A nanobody against Immunity protein 35

The starting design was a nanobody set against Immunity protein 35 from Streptosporangium subroseum, with all three CDR loops and part of its framework in contact.

Target: MMIEARRAEYMRVIEIRATGCEGHAIVVSEYDWYGFLANIKGDLYEPHFGSDDRVFVTIGRGTLSSVETDPESWQFFVSAVKATLFDNLPEPLESWQNARTLKELGQQRMRRLWRAPDTR

Starting nanobody: QVQLVESGGGLVQPGGSLRLSCAASRSLDDIYITGWYRQAPGKERESVASHNSNGDTYYADSVKGRFTISRDNAKNTVYLQMNSLKPEDTAVYYCTTVERLTRRFSWGQGTQVTVSS

Folding the sequences together gives this model.
């Protein structure tokens, strides 16, 4: 399950999820997001490795929320971060971006799957 | 779950001022981000202002220099001071929060601001 991220329209934040886990996105400030990317680029970030090939990614301090993925998808995400694929997320978007190249998905429409705030 | 109660909206002439208030049901120390967004009829939602736990503030370009987000921790209240209001500021304004521990997003019912001659 690959890690996906996008800028939200309703607040100046980044939403992060694993593919196939719609409605379970976690919210991260831009400050914590870019700090997280910098720590990955510097080899200063380690996720929590659980049993049964589970990987838990926590961004920022003081939270119990995490993105659950697998070791292969985590390694792929790390490589994509170091290749700067997440440095300039467009503002604002309905679509999710992930580490898989847009060339591989460029002729396929990504599903529009994200949790919108309940405005009424 | 944080409950948010907004107040302070109304009808005001161009160039006027309003202060929106948002009372939170929990301590603001338990909040990761506070913010305001607005939506006018037929338009997309727009983030107006936000304040996160590291002290950073954001303002939309359309409101910079006119709007100020602030908080009163003793009252668990977030404010949006809106000065030099323009007809383009007419919208429903929503207070929003993200809880620090759970990263849970919450918002209020919205308050109408109408700027008209």
């Amino acid at each position: 399950m690959m890690i996906e991220a996008r800028r939200a329209e309703y607040m100046r934040v980044i939403e992060i999820r694993a593919t196939g886990c719609e409605g379970h996105a976690i919210v991260v400030s831009e400050y914590d997001w870019y700090g997280f990317l910098a720590n990955i680029k510097g080899d200063l970030y380690e996720p929590h490795f659980g049993s049964d090939d589970r990987v838990f990614v926590t961004i920022g301090r003081g939270t119990l929320s995490s993105v659950e993925t697998d070791p292969e998808s985590w390694q792929f995400f790390v490589s994509a971060v170091k290749a700067t694929l997440f440095d300039n997320l467009p503002e604002p978007l309905e679509s999710w971006q992930n580490a898989r190249t847009l060339k591989e998905l460029g002729q396929q429409r990504m599903r529009r799957l994200w949790r919108a705030p309940d405005t009424r | 779950q944080v409950q948010l109660v907004e107040s302070g909206g109304g009808l005001v002439q161009p160039g006027g001022s309003l202060r929106l208030s948002c009372a939170a049901s929990r301590s603001l120390d338990d909040i990761y981000i506070t913010g305001w967004y607005r939506q006018a009829p037929g338009k997309e939602r727009e983030s107006v202002a936000s304040h996160n736990s590291n002290g950073d503030t954001y303002y939309a370009d359309s409101v910079k220099g006119r709007f100020t987000i602030s908080r009163d921790n003793a009252k668990n209240t977030v404010y949006l001071q809106m000065n030099s209001l323009k007809p383009e500021d007419t919208a429903v304004y929503y207070c929003t929060t993200v809880e620090r521990l759970t990263r849970r997003f919450s918002w209020g019912q919205g308050t109408q601001v109408t700027v008209s001659s």

All structures and outcomes here were computed, and none was tested experimentally. Numbering runs sequentially along each chain, without an antibody scheme.

In CDR1, Tyr32 lay against target Val28, Ser29 and Asp32, while Ile33 touched target Met11 and Ser29. CDR2 reached target Tyr31 and Arg12, and CDR3 made backbone hydrogen bonds along the target loop from Thr63 to Ser65. Framework and CDR3 side chains shared a hydrophobic patch formed by target Tyr10 and Met11.

The first swap, R103N, replaced a CDR3 arginine that hydrogen-bonded to the backbone of target Val27 and Ile59 and leaned on Thr63 and Ser65. It was predicted to be advantageous and became the current lead. Asn103 kept the bond to target Val27, added one to Thr63 and nestled against Ile26, Val27 and Ser65. A compact amide probably suited this strand edge better than a long, charged side chain.

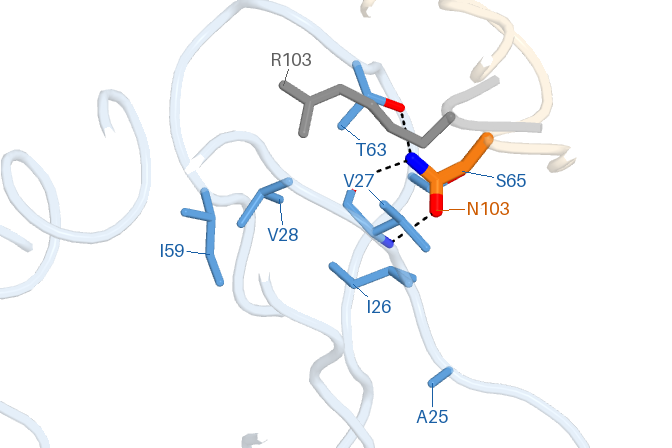
R103N beside target Ile26, Val27 and Thr63, with the old side chain gray, the new one orange and target residues blue. Here and below, any dashes link polar atoms that lie close in one sampled model; the text goes by what most predictions agree on, which may be fewer bonds.

Y32E changed the CDR1 tyrosine, which now touched target Val28, Gly62 and Thr63 and hydrogen-bonded to Asp32 and the Ser29 backbone. The calculation strongly disfavored it, giving no reliable placement of the nanobody. Glutamate removed the ring and may also have been repelled by target Asp32.

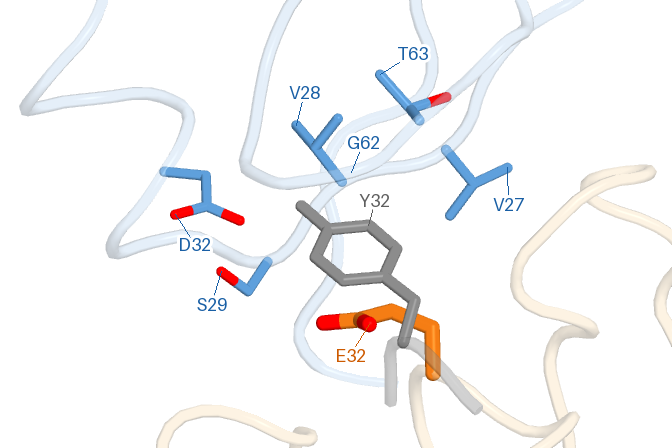
Y32E with target Val28, Ser29 and Asp32.

Y32I offered the same target residues a branched hydrocarbon. This variant was far inferior by the score, and its binding mode was uncertain. Hydrophobicity alone apparently could not stand in for tyrosine.

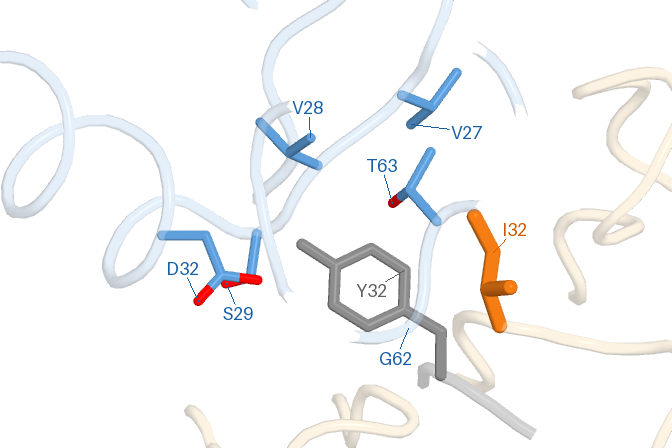
Y32I near target Val28, Ser29 and Asp32.

Y32F kept the ring that rested on target Val28 and removed only the hydroxyl. It was predicted to be severely damaging, with no convincing complex. That suggested the hydroxyl mattered, plausibly as a hydrogen-bond donor to target Asp32.

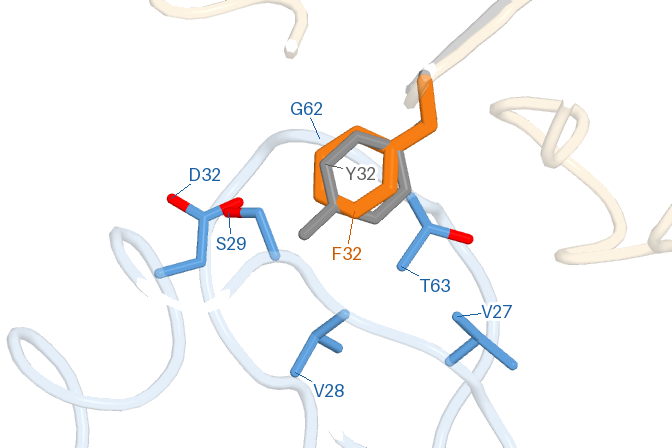
Y32F laid onto the earlier design's pose, with target Val28, Ser29 and Asp32.

In CDR2, N52H replaced an asparagine that touched and hydrogen-bonded to target Ser29. The swap was predicted to weaken binding. No dependable structure emerged, so crowding by the larger imidazole remained only a possible reason.

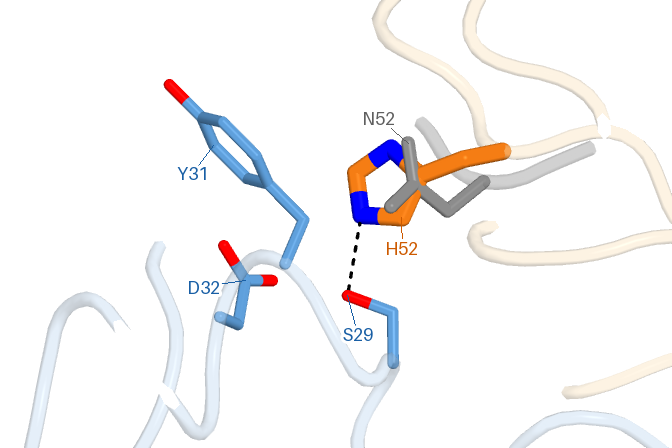
N52H with target Ser29, Tyr31 and Asp32.

F105L exchanged the CDR3 phenylalanine lying on target Tyr10 and Met11. The calculation favored it, and it was carried forward. Leu105 touched only target Tyr10, and some contacts elsewhere disappeared, including the bond from binder Asn103 to target Thr63. The contacts did not explain the gain.

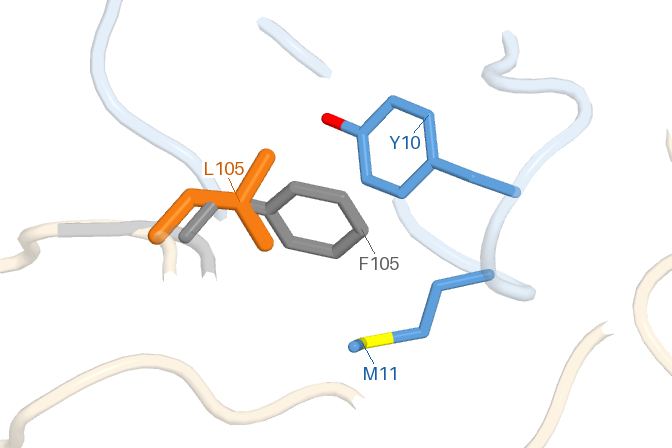
F105L against target Tyr10 and Met11.

Next came S50F+Y58W+L101Y+N103M. Binder Ser50 grazed target Arg12 and binder Tyr58 rested on it, while Leu101 and Asn103 of CDR3 held target Leu64 and Val27, respectively. The combination was far inferior to the current lead by the score and could not be placed reliably. Added bulk may have been responsible, but no single swap could be blamed.

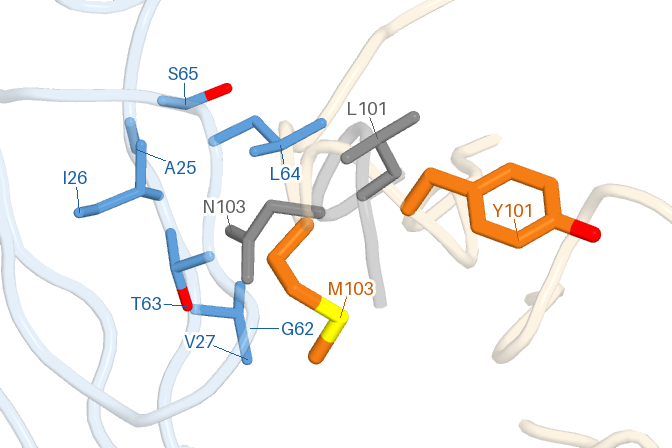
N103M and L101Y with target Ile26, Val27, Thr63 and Leu64.

Y32G removed the side chain that met target Val28, Ser29 and Asp32. Binding was predicted to weaken greatly, and the model settled on no clear arrangement. As with the other replacements here, losing the hydroxyl-bearing ring was the likely cause.

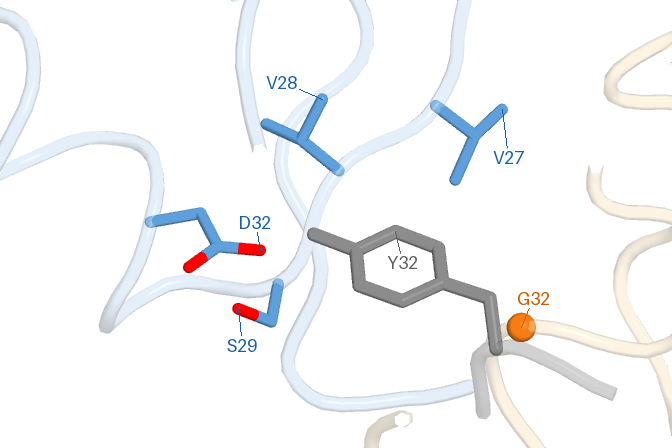
Y32G beside target Val28, Ser29 and Asp32.

S50T added a methyl group to the CDR2 serine that only brushed target Arg12. This variant was superior by the score and became the current lead. Thr50 fitted against target Met11 and Arg12 and hydrogen-bonded to the Arg12 backbone. Binder Ile33 also reached target Val13, and binder Ser47 reached target Tyr10. The methyl probably filled a small gap while orienting the hydroxyl.

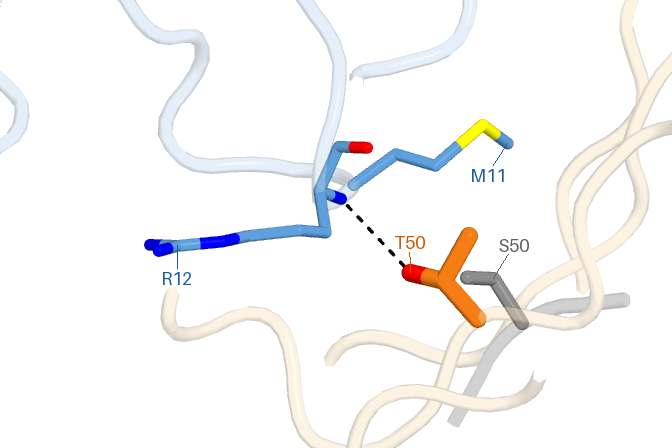
S50T with target Met11 and Arg12.

N54D put a charge on the CDR2 residue touching target Tyr31. It was predicted to be tolerated, with no real change, and was not kept. Asp54 formed a salt bridge with target Arg61 but sat near target Asp32, so attraction and repulsion may have cancelled.

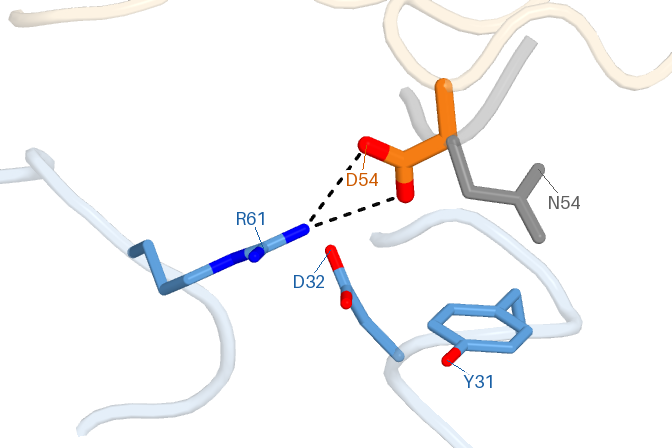
N54D among target Tyr31, Asp32 and Arg61.

R100L replaced a CDR3 arginine that skimmed target Arg61, Gly62 and Thr63. The calculation was indifferent, and the current lead stood. Leucine made the same glancing contacts, suggesting that this side chain contributed little.

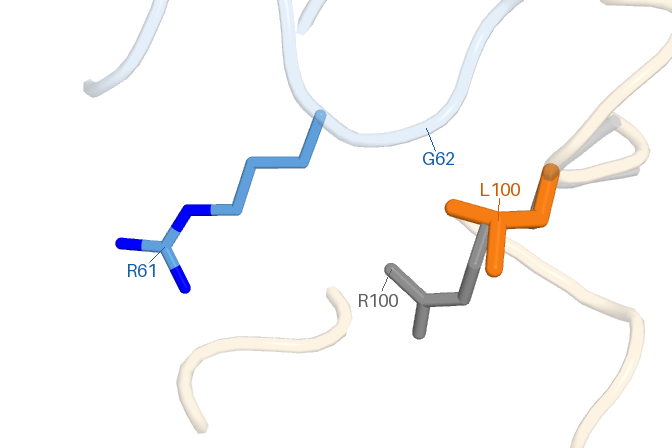
R100L near target Arg61 and Gly62.

N103S shortened the asparagine that lay on target Ile26 and Val27 and bonded to the Val27 backbone. It was strongly disfavored by the calculation. Serine kept that bond and the Ile26 contact but lost the packing against Val27, and binder Leu101 lost its backbone bonds to target Thr63 and Leu64. Asparagine seemed to have the length needed to fill this site and keep CDR3 seated.

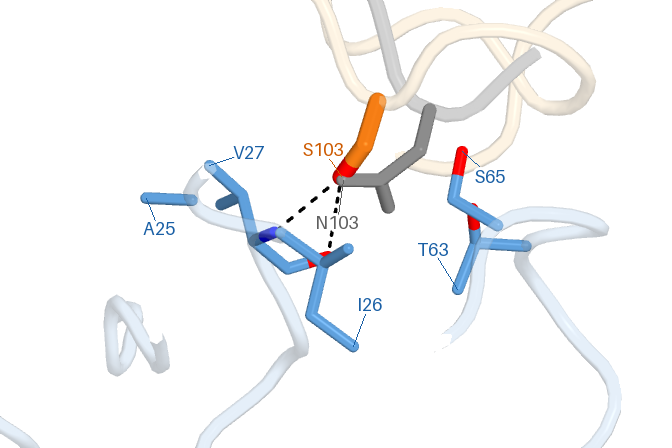
N103S with target Ile26, Val27 and Thr63.

N52P+N54D+T96V+T97I altered two loops. Binder Asn52 and Asn54 touched target Ser29 and Tyr31, respectively, while binder Thr96 and, marginally, Thr97 met target Met11. The set was predicted to strengthen binding, and all four swaps entered the current lead. Pro52 and Asp54 retained the old partners, though the aspartate lay near the like charge of target Asp32. Val96 covered both target Tyr10 and Met11, Ile97 made no consistent contact, and binder Ile33 gained target Val28, while binder Ser47 and Val98 each lost some contact with the hydrophobic patch. Better nonpolar packing or a stiffer CDR2 might have helped, but only N54D had been tried alone, and it had been neutral.

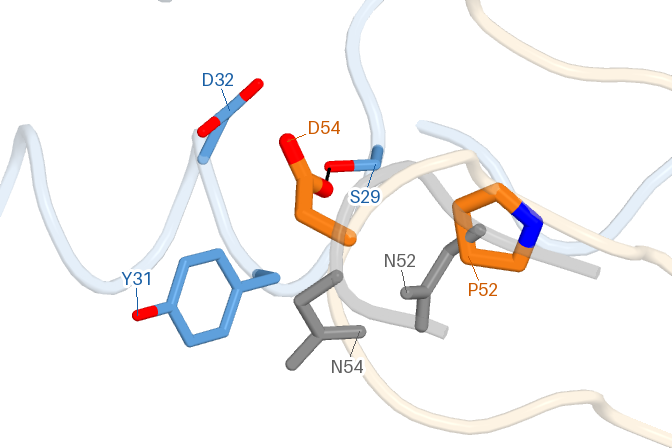
N54D and N52P with target Ser29, Tyr31 and Asp32.

D54S removed the carboxylate lying by target Tyr31 and Asp32. The variant was about level by the score, so aspartate stayed. Serine still touched target Tyr31, and the lack of benefit suggested that the charge repulsion had cost little.

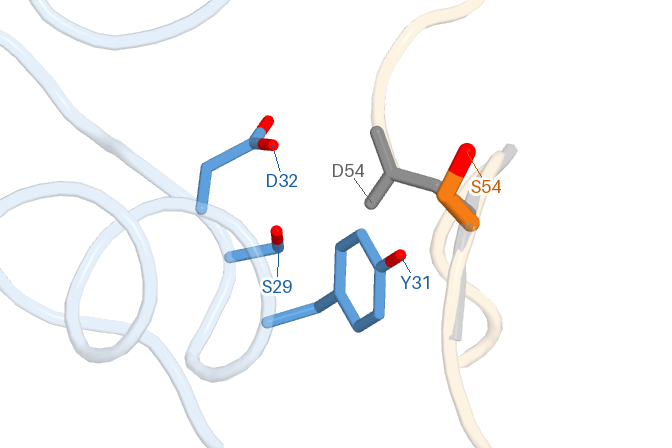
D54S beside target Tyr31 and Asp32.

In T50Y+D54N+V98M+T102L, the outgoing CDR2 residues contacted target Met11, Arg12 and Tyr31. In CDR3, Val98 touched target Val27, and the Thr102 backbone bonded to target Ser65. These swaps were predicted to be highly damaging together, leaving no trustworthy pose. An aromatic at binder position 50 may have been too large, as in the earlier combination, though neither variant isolated it.

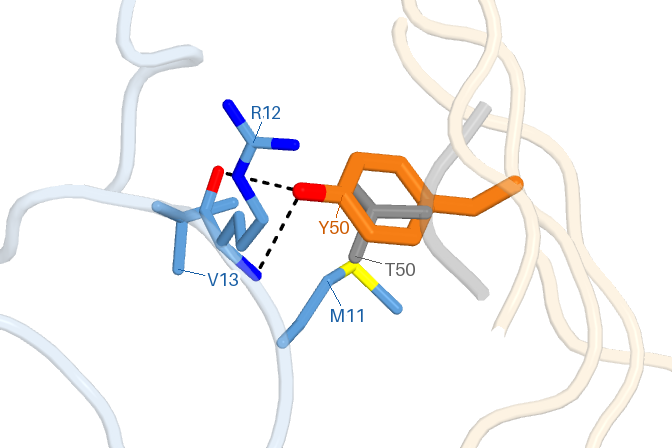
T50Y with target Met11, Arg12 and Val13.

G55W+L101N+N103W+L105W changed a CDR2 glycine at the fringe of target Tyr31 and the CDR3 residues contacting target Leu64, Ile26, Val27 and Tyr10. The calculation heavily disfavored the variant and found no well-defined complex. Three tryptophans may have overfilled the interface, but their effects could not be separated from that of L101N.

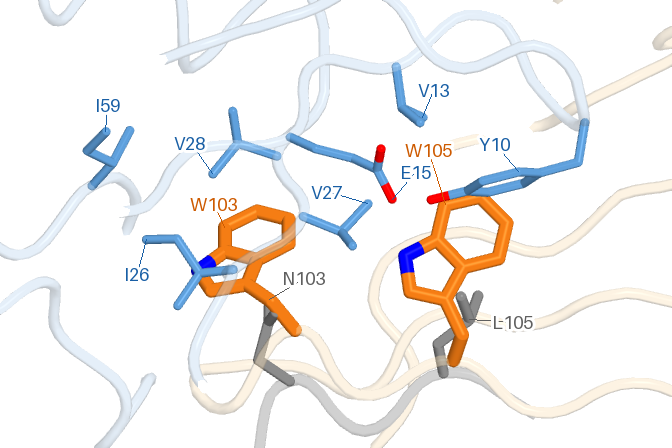
N103W and L105W laid onto the earlier design's pose, with target Tyr10, Ile26 and Val27.

I33S put a small polar residue in place of the CDR1 isoleucine spanning target Met11, Val13, Val28 and Ser29. Predicted binding weakened sharply, and the nanobody's position became uncertain. The isoleucine probably served as a hydrophobic bridge between two stretches of the target.

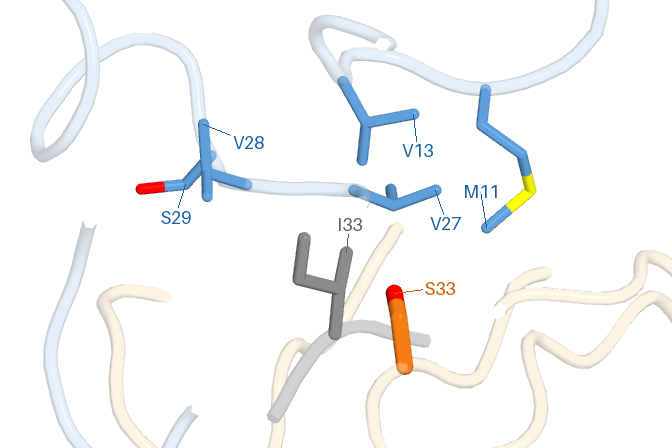
I33S among target Met11, Val13, Val28 and Ser29.

The best design overall carried S50T+N52P+N54D+T96V+T97I+R103N+F105L. It was far superior to the start by the score, and its interface was modeled with confidence.

Final nanobody: QVQLVESGGGLVQPGGSLRLSCAASRSLDDIYITGWYRQAPGKERESVATHPSDGDTYYADSVKGRFTISRDNAKNTVYLQMNSLKPEDTAVYYCVIVERLTNRLSWGQGTQVTVSS

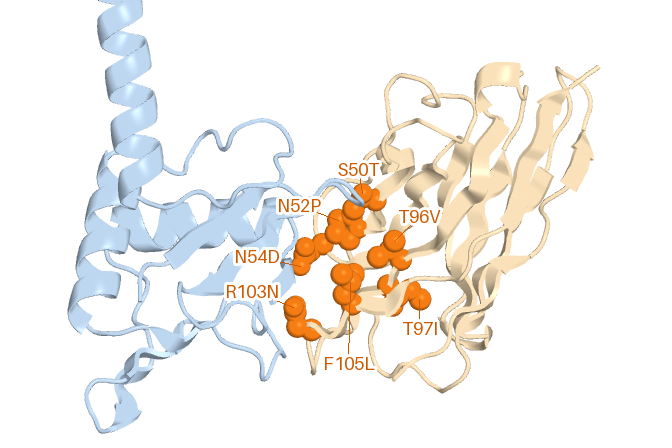
The final complex, with the target pale blue, the binder pale orange and side chains that differ from the start as orange spheres.

Taken together, the predictions favored a binder anchored by Tyr32, with both ring and hydroxyl facing target Val28, Ser29 and Asp32, and by a hydrophobic Ile33 beside it. They preferred compact polar side chains that could both pack and bond to the target backbone: threonine at binder position 50 for target Arg12, and asparagine at 103 for target Val27. Over target Tyr10 and Met11, leucine was preferred to phenylalanine at binder position 105, and valine at 96 belonged to a favored set. The best model also kept the CDR3 backbone paired with target Thr63 to Ser65, while binder positions 54 and 100 accepted the alternatives tried. The calculations argued against replacing binder Tyr32, shrinking Ile33 or Asn103 to serine, putting histidine at 52, or loading the interface with several bulky residues at once.